# Editing a minibinder against a bacterial nucleoside phosphorylase

The binder covers a patch of strands and adjoining loops on a bacterial pyrimidine/purine nucleoside phosphorylase, where aromatic side chains lie among polar and charged ones. It is 67 residues long and meets this surface with its second helix. All structures and effects on binding here are a model's predictions, not measurements.

Target: MIAVNEYFGGSVMSLGYTTAAGKSSVGVINEGEFEFGTSQHETMTLVEGQLEVLLPEAEAWQTYGPGEAFEVPAGASFQVKATAPVAYLCQYR

Starting binder: SLEEERREMRARLQELRELVNAEALDFDEFDEAVREIQSRFGQTFQKEVNRALRPIRKRFVELAAAQ

Here is the predicted structure of the unmutated complex.
């Protein structure tokens, strides 16, 4: 079943689904700053746009663009900044 | 009022803590509960919501790993 997930009053929206390899979502992060947390390990791949990310224990923000990916361990949090809408794929593995 | 909304936010966070401690939620249910709280309160009380959720999320993961 495809789930519709709403975050931050609709500023981030995703479609969640399950594959043979595990759960995934595709979504859009609108312009803004947000903090996400993880209940499972996540690999996040950018599809369109640029996203500034502050990963767990990182001292500096890193910028990710299309085709680039980052990982977040389970039980952690990370911050994101977007100056325009960003599309992404998230894999929970 | 903001005070009434803050009180409701804190009540919802406390309910989530109790459900996590009782091990009453699977991963999907936990993630949905977190999203609901962030959607309802995350813009107005972003810092307080995020601060409260960090230990709750860590506790959930710790309990899930112990099973």
């Amino acid at each position: 079943m495809i789930a519709v997930n709403e975050y931050f009053g609709g500023s981030v929206m995703s479609l969640g689904y399950t594959t043979a390899a595990g759960k995934s979502s595709v979504g859009v992060i609108n312009e803004g700053e947000f903090e996400f947390g993880t209940s499972q390990h996540e690999t996040m791949t950018l599809v369109e746009g640029q996203l500034e990310v502050l990963l767990p224990e990182a001292e500096a923000w890193q910028t990710y663009g299309p085709g680039e990916a980052f990982e977040v361990p389970a039980g952690a949090s990370f911050q994101v900044k977007a100056t325009a809408p960003v599309a992404y794929l998230c894999q929970y593995r | 009022s903001l005070e009434e909304e803050r009180r409701e936010m804190r009540a919802r966070l406390q309910e989530l803590r109790e459900l996590v401690n009782a091990e009453a939620l699977d991963f999907d249910e936990f993630d949905e509960a977190v999203r609901e709280i962030q959607s309802r309160f995350g813009q107005t009380f972003q810092k307080e919501v995020n601060r409260a959720l960090r230990p709750i999320r860590k506790r959930f993961v710790e309990l899930a790993a112990a099973q």

Each mutant is made from the running best, initially the starting binder, and compared with it.

## Q43E

What follows from turning binder Gln43 into an acid?

Result: Predicted binding is about the same, and the edit is set aside. Gln43 rests against target Phe8 and hydrogen-bonds to its backbone, whereas glutamate makes no lasting contact, so these interactions seem dispensable. Binder Ser39 also shifts its hydrogen bond to the backbone of target Glu6.

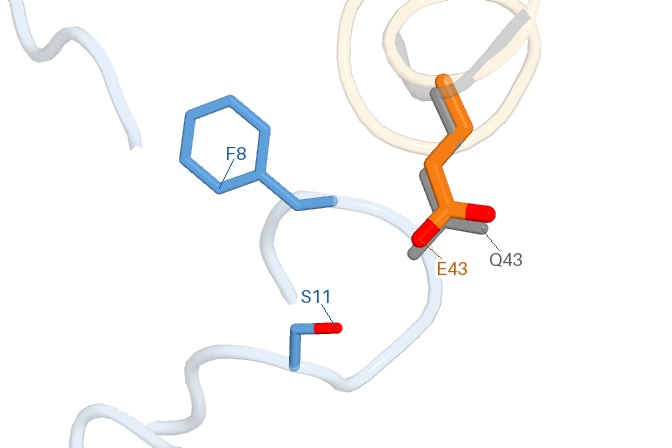
Q43E with target Phe8 and Ser11, showing the old side chain in gray, the new one in orange and target residues in blue. Dashes in these pictures mark polar contacts in a single prediction; the text follows the consensus of the predictions, so the two can differ.

## E8A

How does alanine do in place of Glu8, on the binder's first helix?

Result: The calculation has no clear preference, so the running best stands. Neither residue holds on to the target, which probably explains the indifference. Binder Ser39 again switches to the backbone of target Glu6.

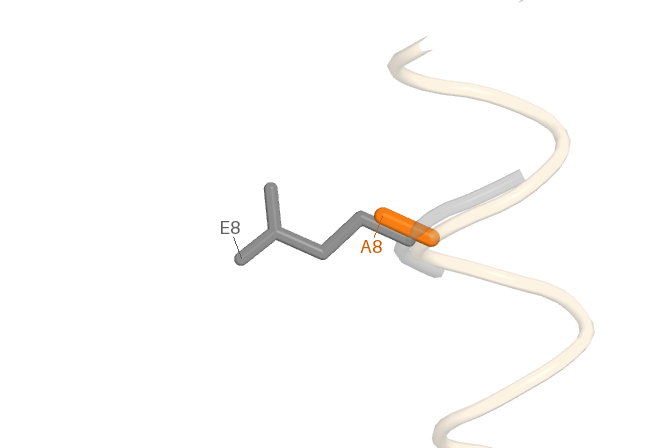
E8A, with no target residue near enough to draw.

## R57K

Can lysine stand in for binder Arg57?

Result: The mutant is expected to be a weaker binder and is dropped. Arginine lies against target Gly37 and Thr38; with lysine, the model cannot place the binder reliably. Positive charge alone is evidently not enough here.

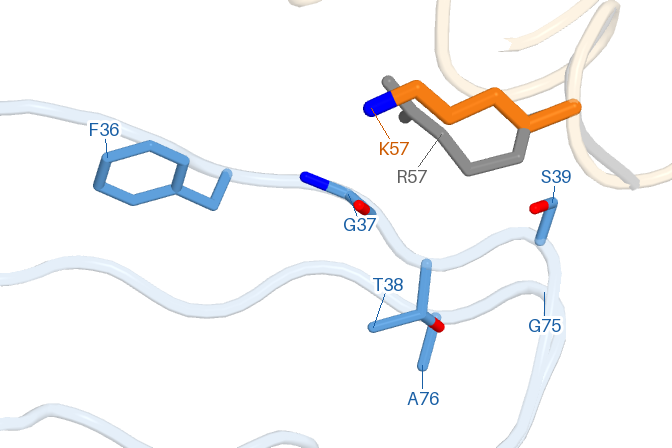
R57K laid onto the earlier pose, near target Gly37, Thr38 and Ser39.

## R57N

What about a short, neutral amide at the same position?

Result: R57N is predicted to strengthen binding and becomes the running best. Asn57 replaces arginine's packing with a hydrogen bond to the backbone of target Thr38, suggesting that a compact polar group suits this exposed main chain. Elsewhere, binder Gln38 gains a backbone-to-backbone hydrogen bond with target Phe8, and binder Gln46 settles against target Phe8 and Phe34.

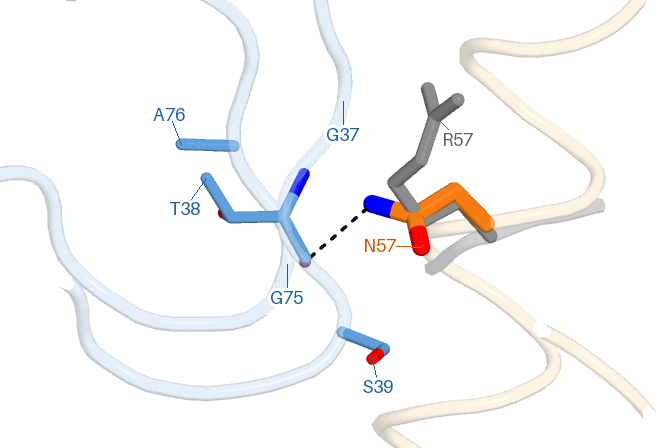
R57N with target Gly37, Thr38 and Ser39.

## F27A

What happens when binder Phe27 loses its ring?

Result: Predicted binding is weaker, and Phe27 stays. The ring covers target Ser39 and Gln40, which alanine no longer steadily reaches. Even a polar loop appears to offer useful packing to a broad side chain.

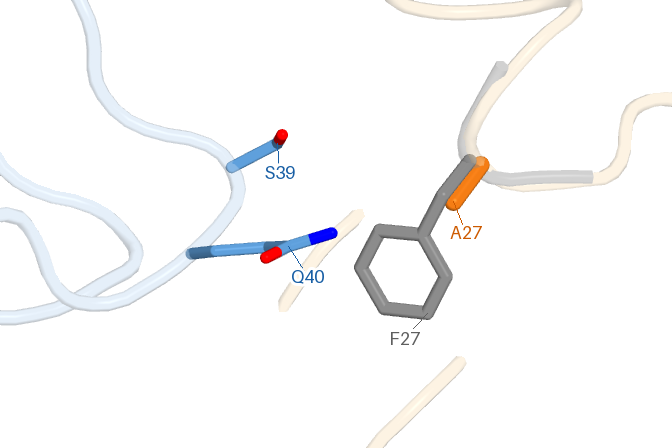
F27A with target Ser39 and Gln40.

## N50R/V61Y

How does the binder respond to larger side chains at both Asn50 and Val61?

Result: The pair is strongly disfavored by the calculation and is discarded. Asn50 sits against target Glu35, and Val61 nestles among target Ser39, Ala74 and Gly75. The mutant has no dependable binding mode. Crowding is plausible, despite the possible attraction between arginine and target Glu35, but neither edit can be singled out.

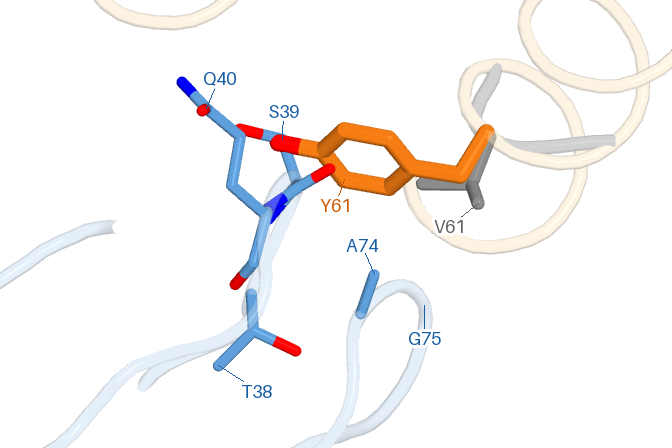
V61Y laid onto the earlier pose, near target Ser39, Ala74 and Gly75.

## R35N

What does asparagine do in place of binder Arg35?

Result: R35N is predicted to destabilize the complex and is not kept. Arginine spans target Asn5 and Tyr7, hydrogen-bonding to Asn5. Asparagine touches and hydrogen-bonds to Tyr7 alone, and binder Gln46 loses target Phe34. The new bond apparently does not repay the lost reach.

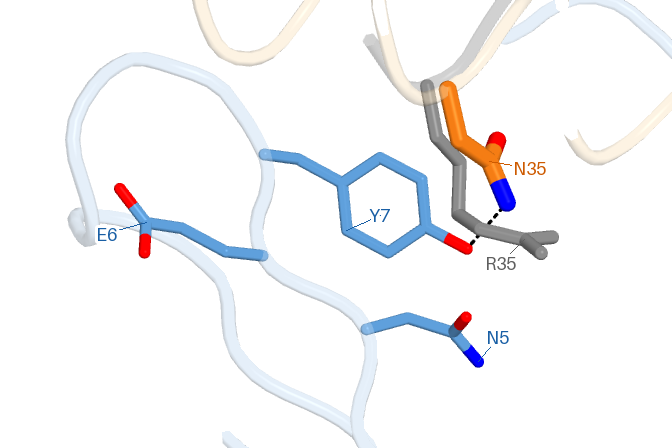
R35N with target Asn5, Glu6 and Tyr7.

## Q43L/V61I

What comes of placing leucine at binder position 43 and isoleucine at 61?

Result: Predicted binding is much weaker, so both edits are dropped. Gln43 only grazes target Phe8, Gly9 and Ser11, while Val61 fits against target Ser39, Ala74 and Gly75. The mutant's placement is uncertain. Isoleucine may overfill its site, but the leucine could equally be responsible.

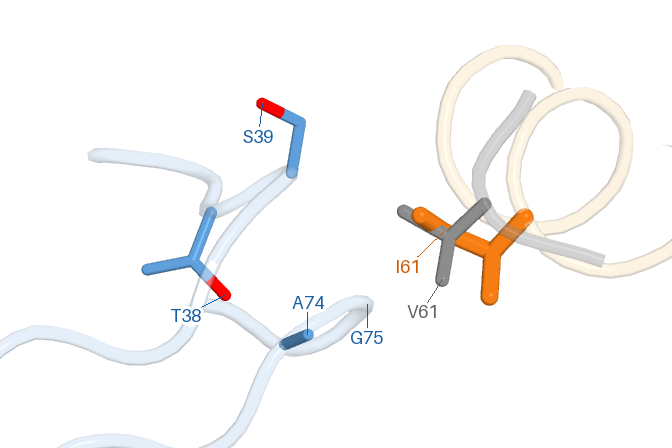
V61I with target Thr38, Ser39, Ala74 and Gly75.

## N50F

How does an aromatic ring fare in place of binder Asn50?

Result: This mutant is expected to be a far weaker binder, and Asn50 remains. Its contact with target Glu35 gives way to a complex the model cannot settle on. A bulky nonpolar ring may crowd that carboxylate or shield it from water without offering a hydrogen bond.

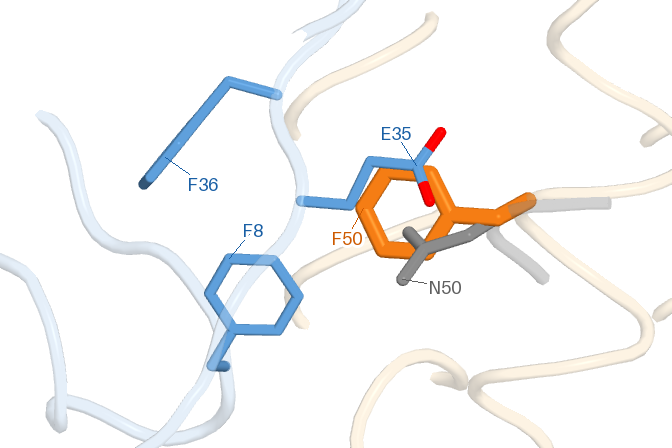
N50F with target Phe8, Glu35 and Phe36.

## D28W

What if binder Asp28 becomes tryptophan?

Result: D28W is predicted to weaken binding greatly and is rejected. Aspartate forms a salt bridge with target Lys23, and the mutant has no trustworthy docked arrangement. The lost charge pair, the added bulk or both could account for this.

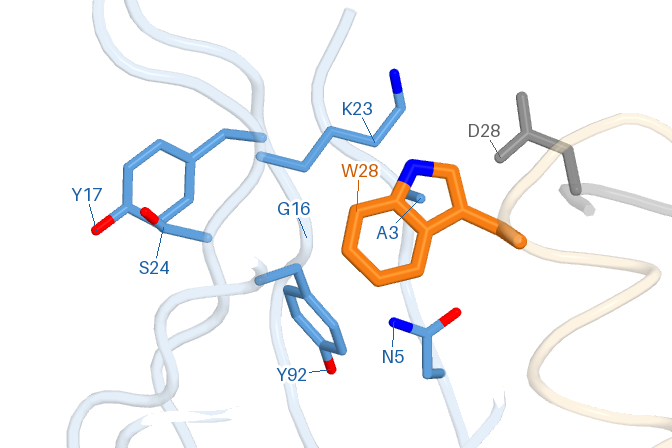
D28W with nearby target residues, including Asn5, Tyr17, Lys23 and Tyr92.

## Q38G

What is the effect of glycine at binder Gln38?

Result: The calculation strongly disfavors it, leaving the running best unchanged. Gln38 leans on target Phe8, and their backbones share a hydrogen bond. With glycine, no reliable complex emerges. Glycine could still make that bond, but it offers no side chain for packing and tends to loosen helices.

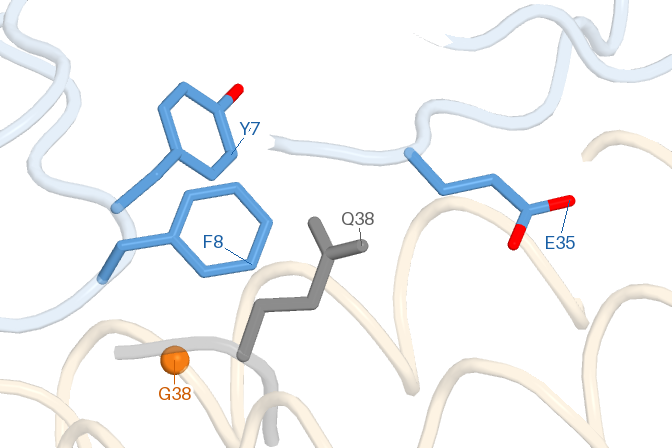
Q38G with target Tyr7, Phe8 and Glu35.

## Q38L

And leucine at that position?

Result: Predicted binding is stronger, making this the running best. Leu38 keeps the backbone bond and packs against target Tyr7 as well as Phe8. A branched hydrocarbon probably complements these two rings better than an amide does. Binder Gln46 also trades its contact with target Phe34 for a hydrogen bond to the backbone of target Glu35.

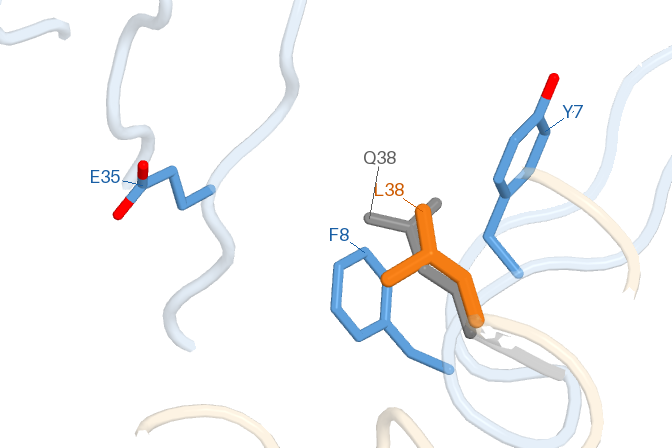
Q38L with target Tyr7, Phe8 and Glu35.

## L38A

How does alanine compare with binder Leu38?

Result: L38A is predicted to destabilize the complex severely, so leucine stays. The packing on target Tyr7 and Phe8 is replaced by an uncertain placement. Because alanine suits helices well, its failure alongside glycine's suggests that this position needs side-chain bulk.

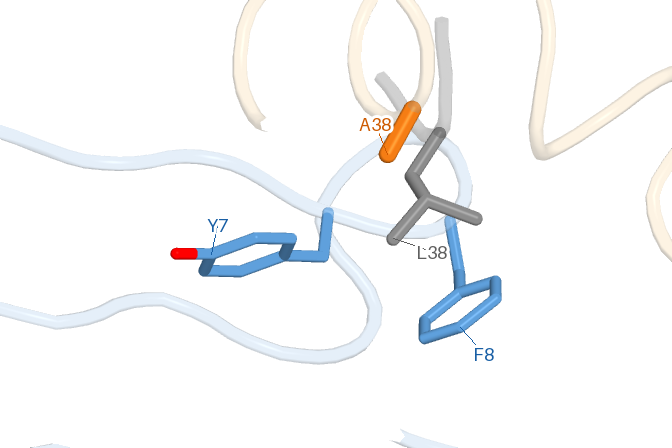
L38A with target Tyr7 and Phe8.

## R35N with Leu38 present

What does this edit do in the current binder?

Result: Predicted binding is far weaker, and Arg35 is retained. Here arginine lies across target Asn5 and Tyr7 without its earlier hydrogen bond. Asparagine again touches and bonds to Tyr7 only, while binder Ser39 loses its hydrogen bond to target Glu6. Both comparisons point toward the value of a long side chain.

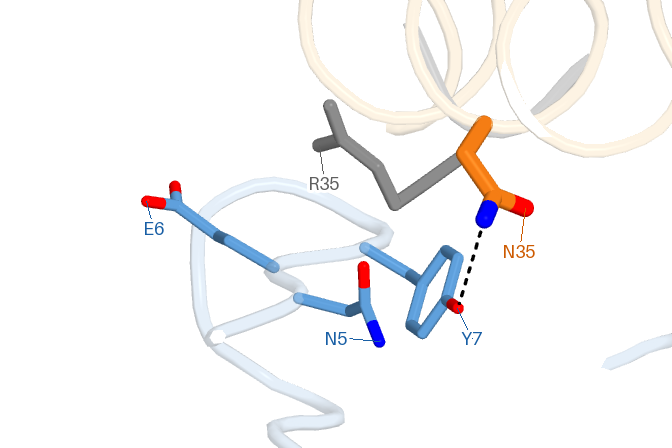
R35N in the Leu38 binder, with target Asn5, Glu6 and Tyr7.

## D31S

Can serine take over from binder Asp31?

Result: The mutant is expected to be a much weaker binder and is set aside. Aspartate hydrogen-bonds to target Ser39, whereas the serine mutant cannot be docked with confidence. A shorter, neutral hydroxyl is probably a poor substitute for the carboxylate as an acceptor.

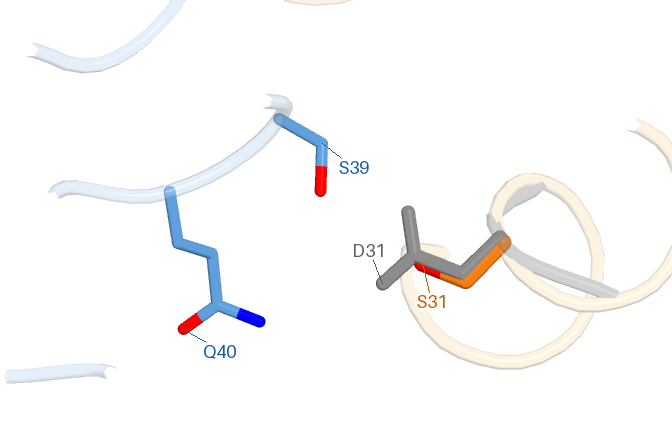
D31S laid onto the earlier pose, near target Ser39 and Gln40.

## R54S

What does serine do at binder Arg54?

Result: R54S is predicted to weaken binding sharply and is not carried forward. The salt bridge to target Glu35 disappears, and serine finds no steady partner. Binder Gln46 regains target Phe34, but this seems small compensation for the charge pair.

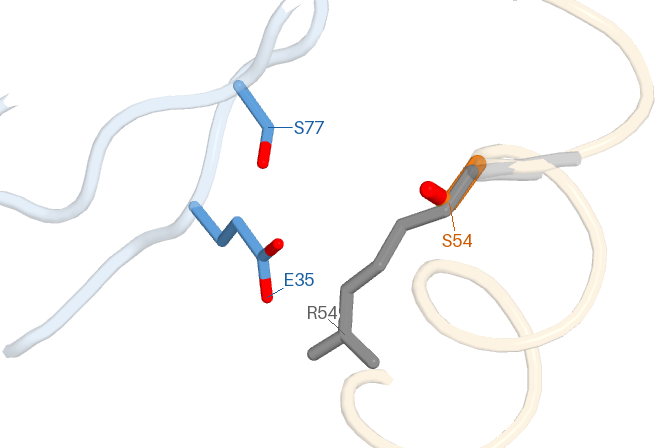
R54S with target Glu35 and Ser77.

## F30L/R54E

What happens with leucine at binder Phe30 and glutamate at Arg54?

Result: The combination is heavily disfavored by the calculation and is dropped. Phe30 covers target Ser39 and Arg54 pairs with target Glu35; the mutant has no well-defined bound position. Setting acid against acid is a likely cause, consistent with R54S, but the effect of F30L alone is unknown.

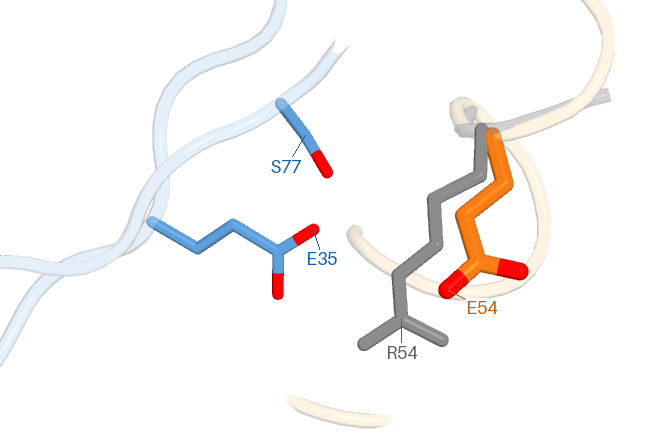
R54E laid onto the earlier pose, near target Glu35 and Ser77.

## E8A/Q43E

How do these two binder edits behave together?

Result: The pair is predicted to stabilize the complex and becomes the running best. Binder Ala8 makes no lasting target contact, Glu43 lies against target Phe8 and Gly9 as glutamine does, and binder Ser39 stops packing against target Glu6. These contacts do not explain the gain. Each edit alone is neutral in the starting binder, so either their combination or the newer background may matter.

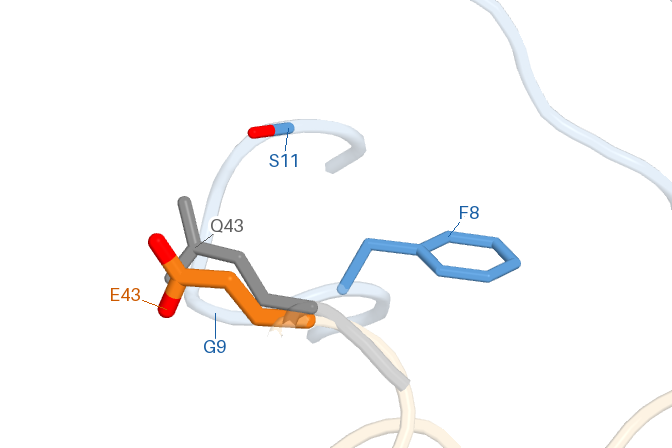
Q43E with target Phe8, Gly9 and Ser11.

## E43D/K58D

What follows from aspartate at both binder Glu43 and Lys58?

Result: Predicted binding is much weaker, and neither edit is kept. Glu43 rests on target Phe8 and Gly9, while Lys58 just brushes target Gly75. The mutant's placement is unreliable. Shorter reach, charge reversal or aspartate's poor fit in helices could contribute, and the two edits cannot be separated.

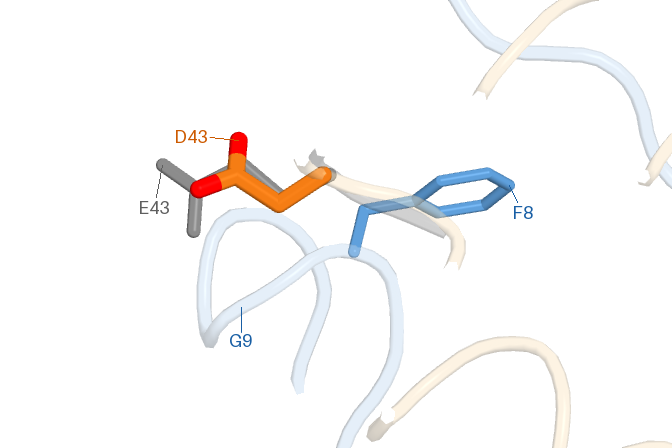
E43D laid onto the earlier pose, near target Phe8 and Gly9.

## What this target wants from a binder

The best design carries E8A/Q38L/Q43E/R57N. It is expected to be a far stronger binder than the starting design, and its interface is modelled with confidence.

Final binder: SLEEERRAMRARLQELRELVNAEALDFDEFDEAVREILSRFGETFQKEVNRALRPINKRFVELAAAQ

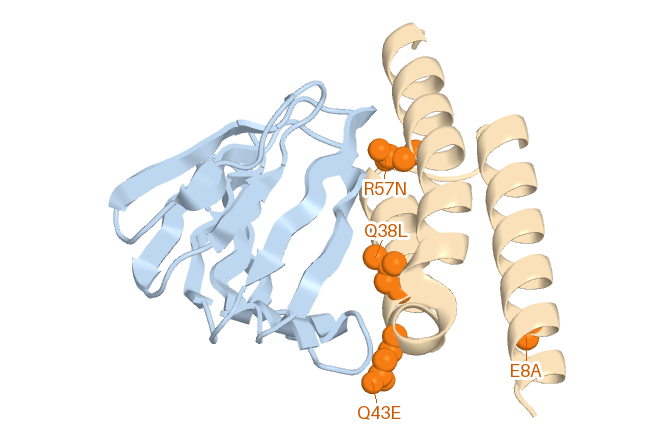
The final complex, with the target pale blue, the binder pale orange and the changed side chains as orange spheres.

Around target Tyr7 and Phe8, the predictions favor a substantial nonpolar side chain at binder position 38, with leucine the best tried, and a long arginine at 35 reaching across to target Asn5. They also favor complementary charges: binder Asp28 against target Lys23, and binder Arg54 against target Glu35.

Near target Thr38, Ser39 and Gln40, the calculation prefers a short amide at binder position 57 to bond with the backbone, a carboxylate at 31 and a ring at 27. Binder Phe30, Phe60 and Val61 add packing there, and binder Gln46 bonds to the backbone of target Glu33 and Glu35, though none is tested alone. Binder Ala8 and Glu43 are favored only as a pair in these comparisons.

The predictions argue against shrinking binder positions 27, 31, 35 or 38, removing either salt bridge, using lysine at 57 or putting a bulky ring at 50. Enlarging binder Val61 also looks risky, although that evidence comes only from double mutants.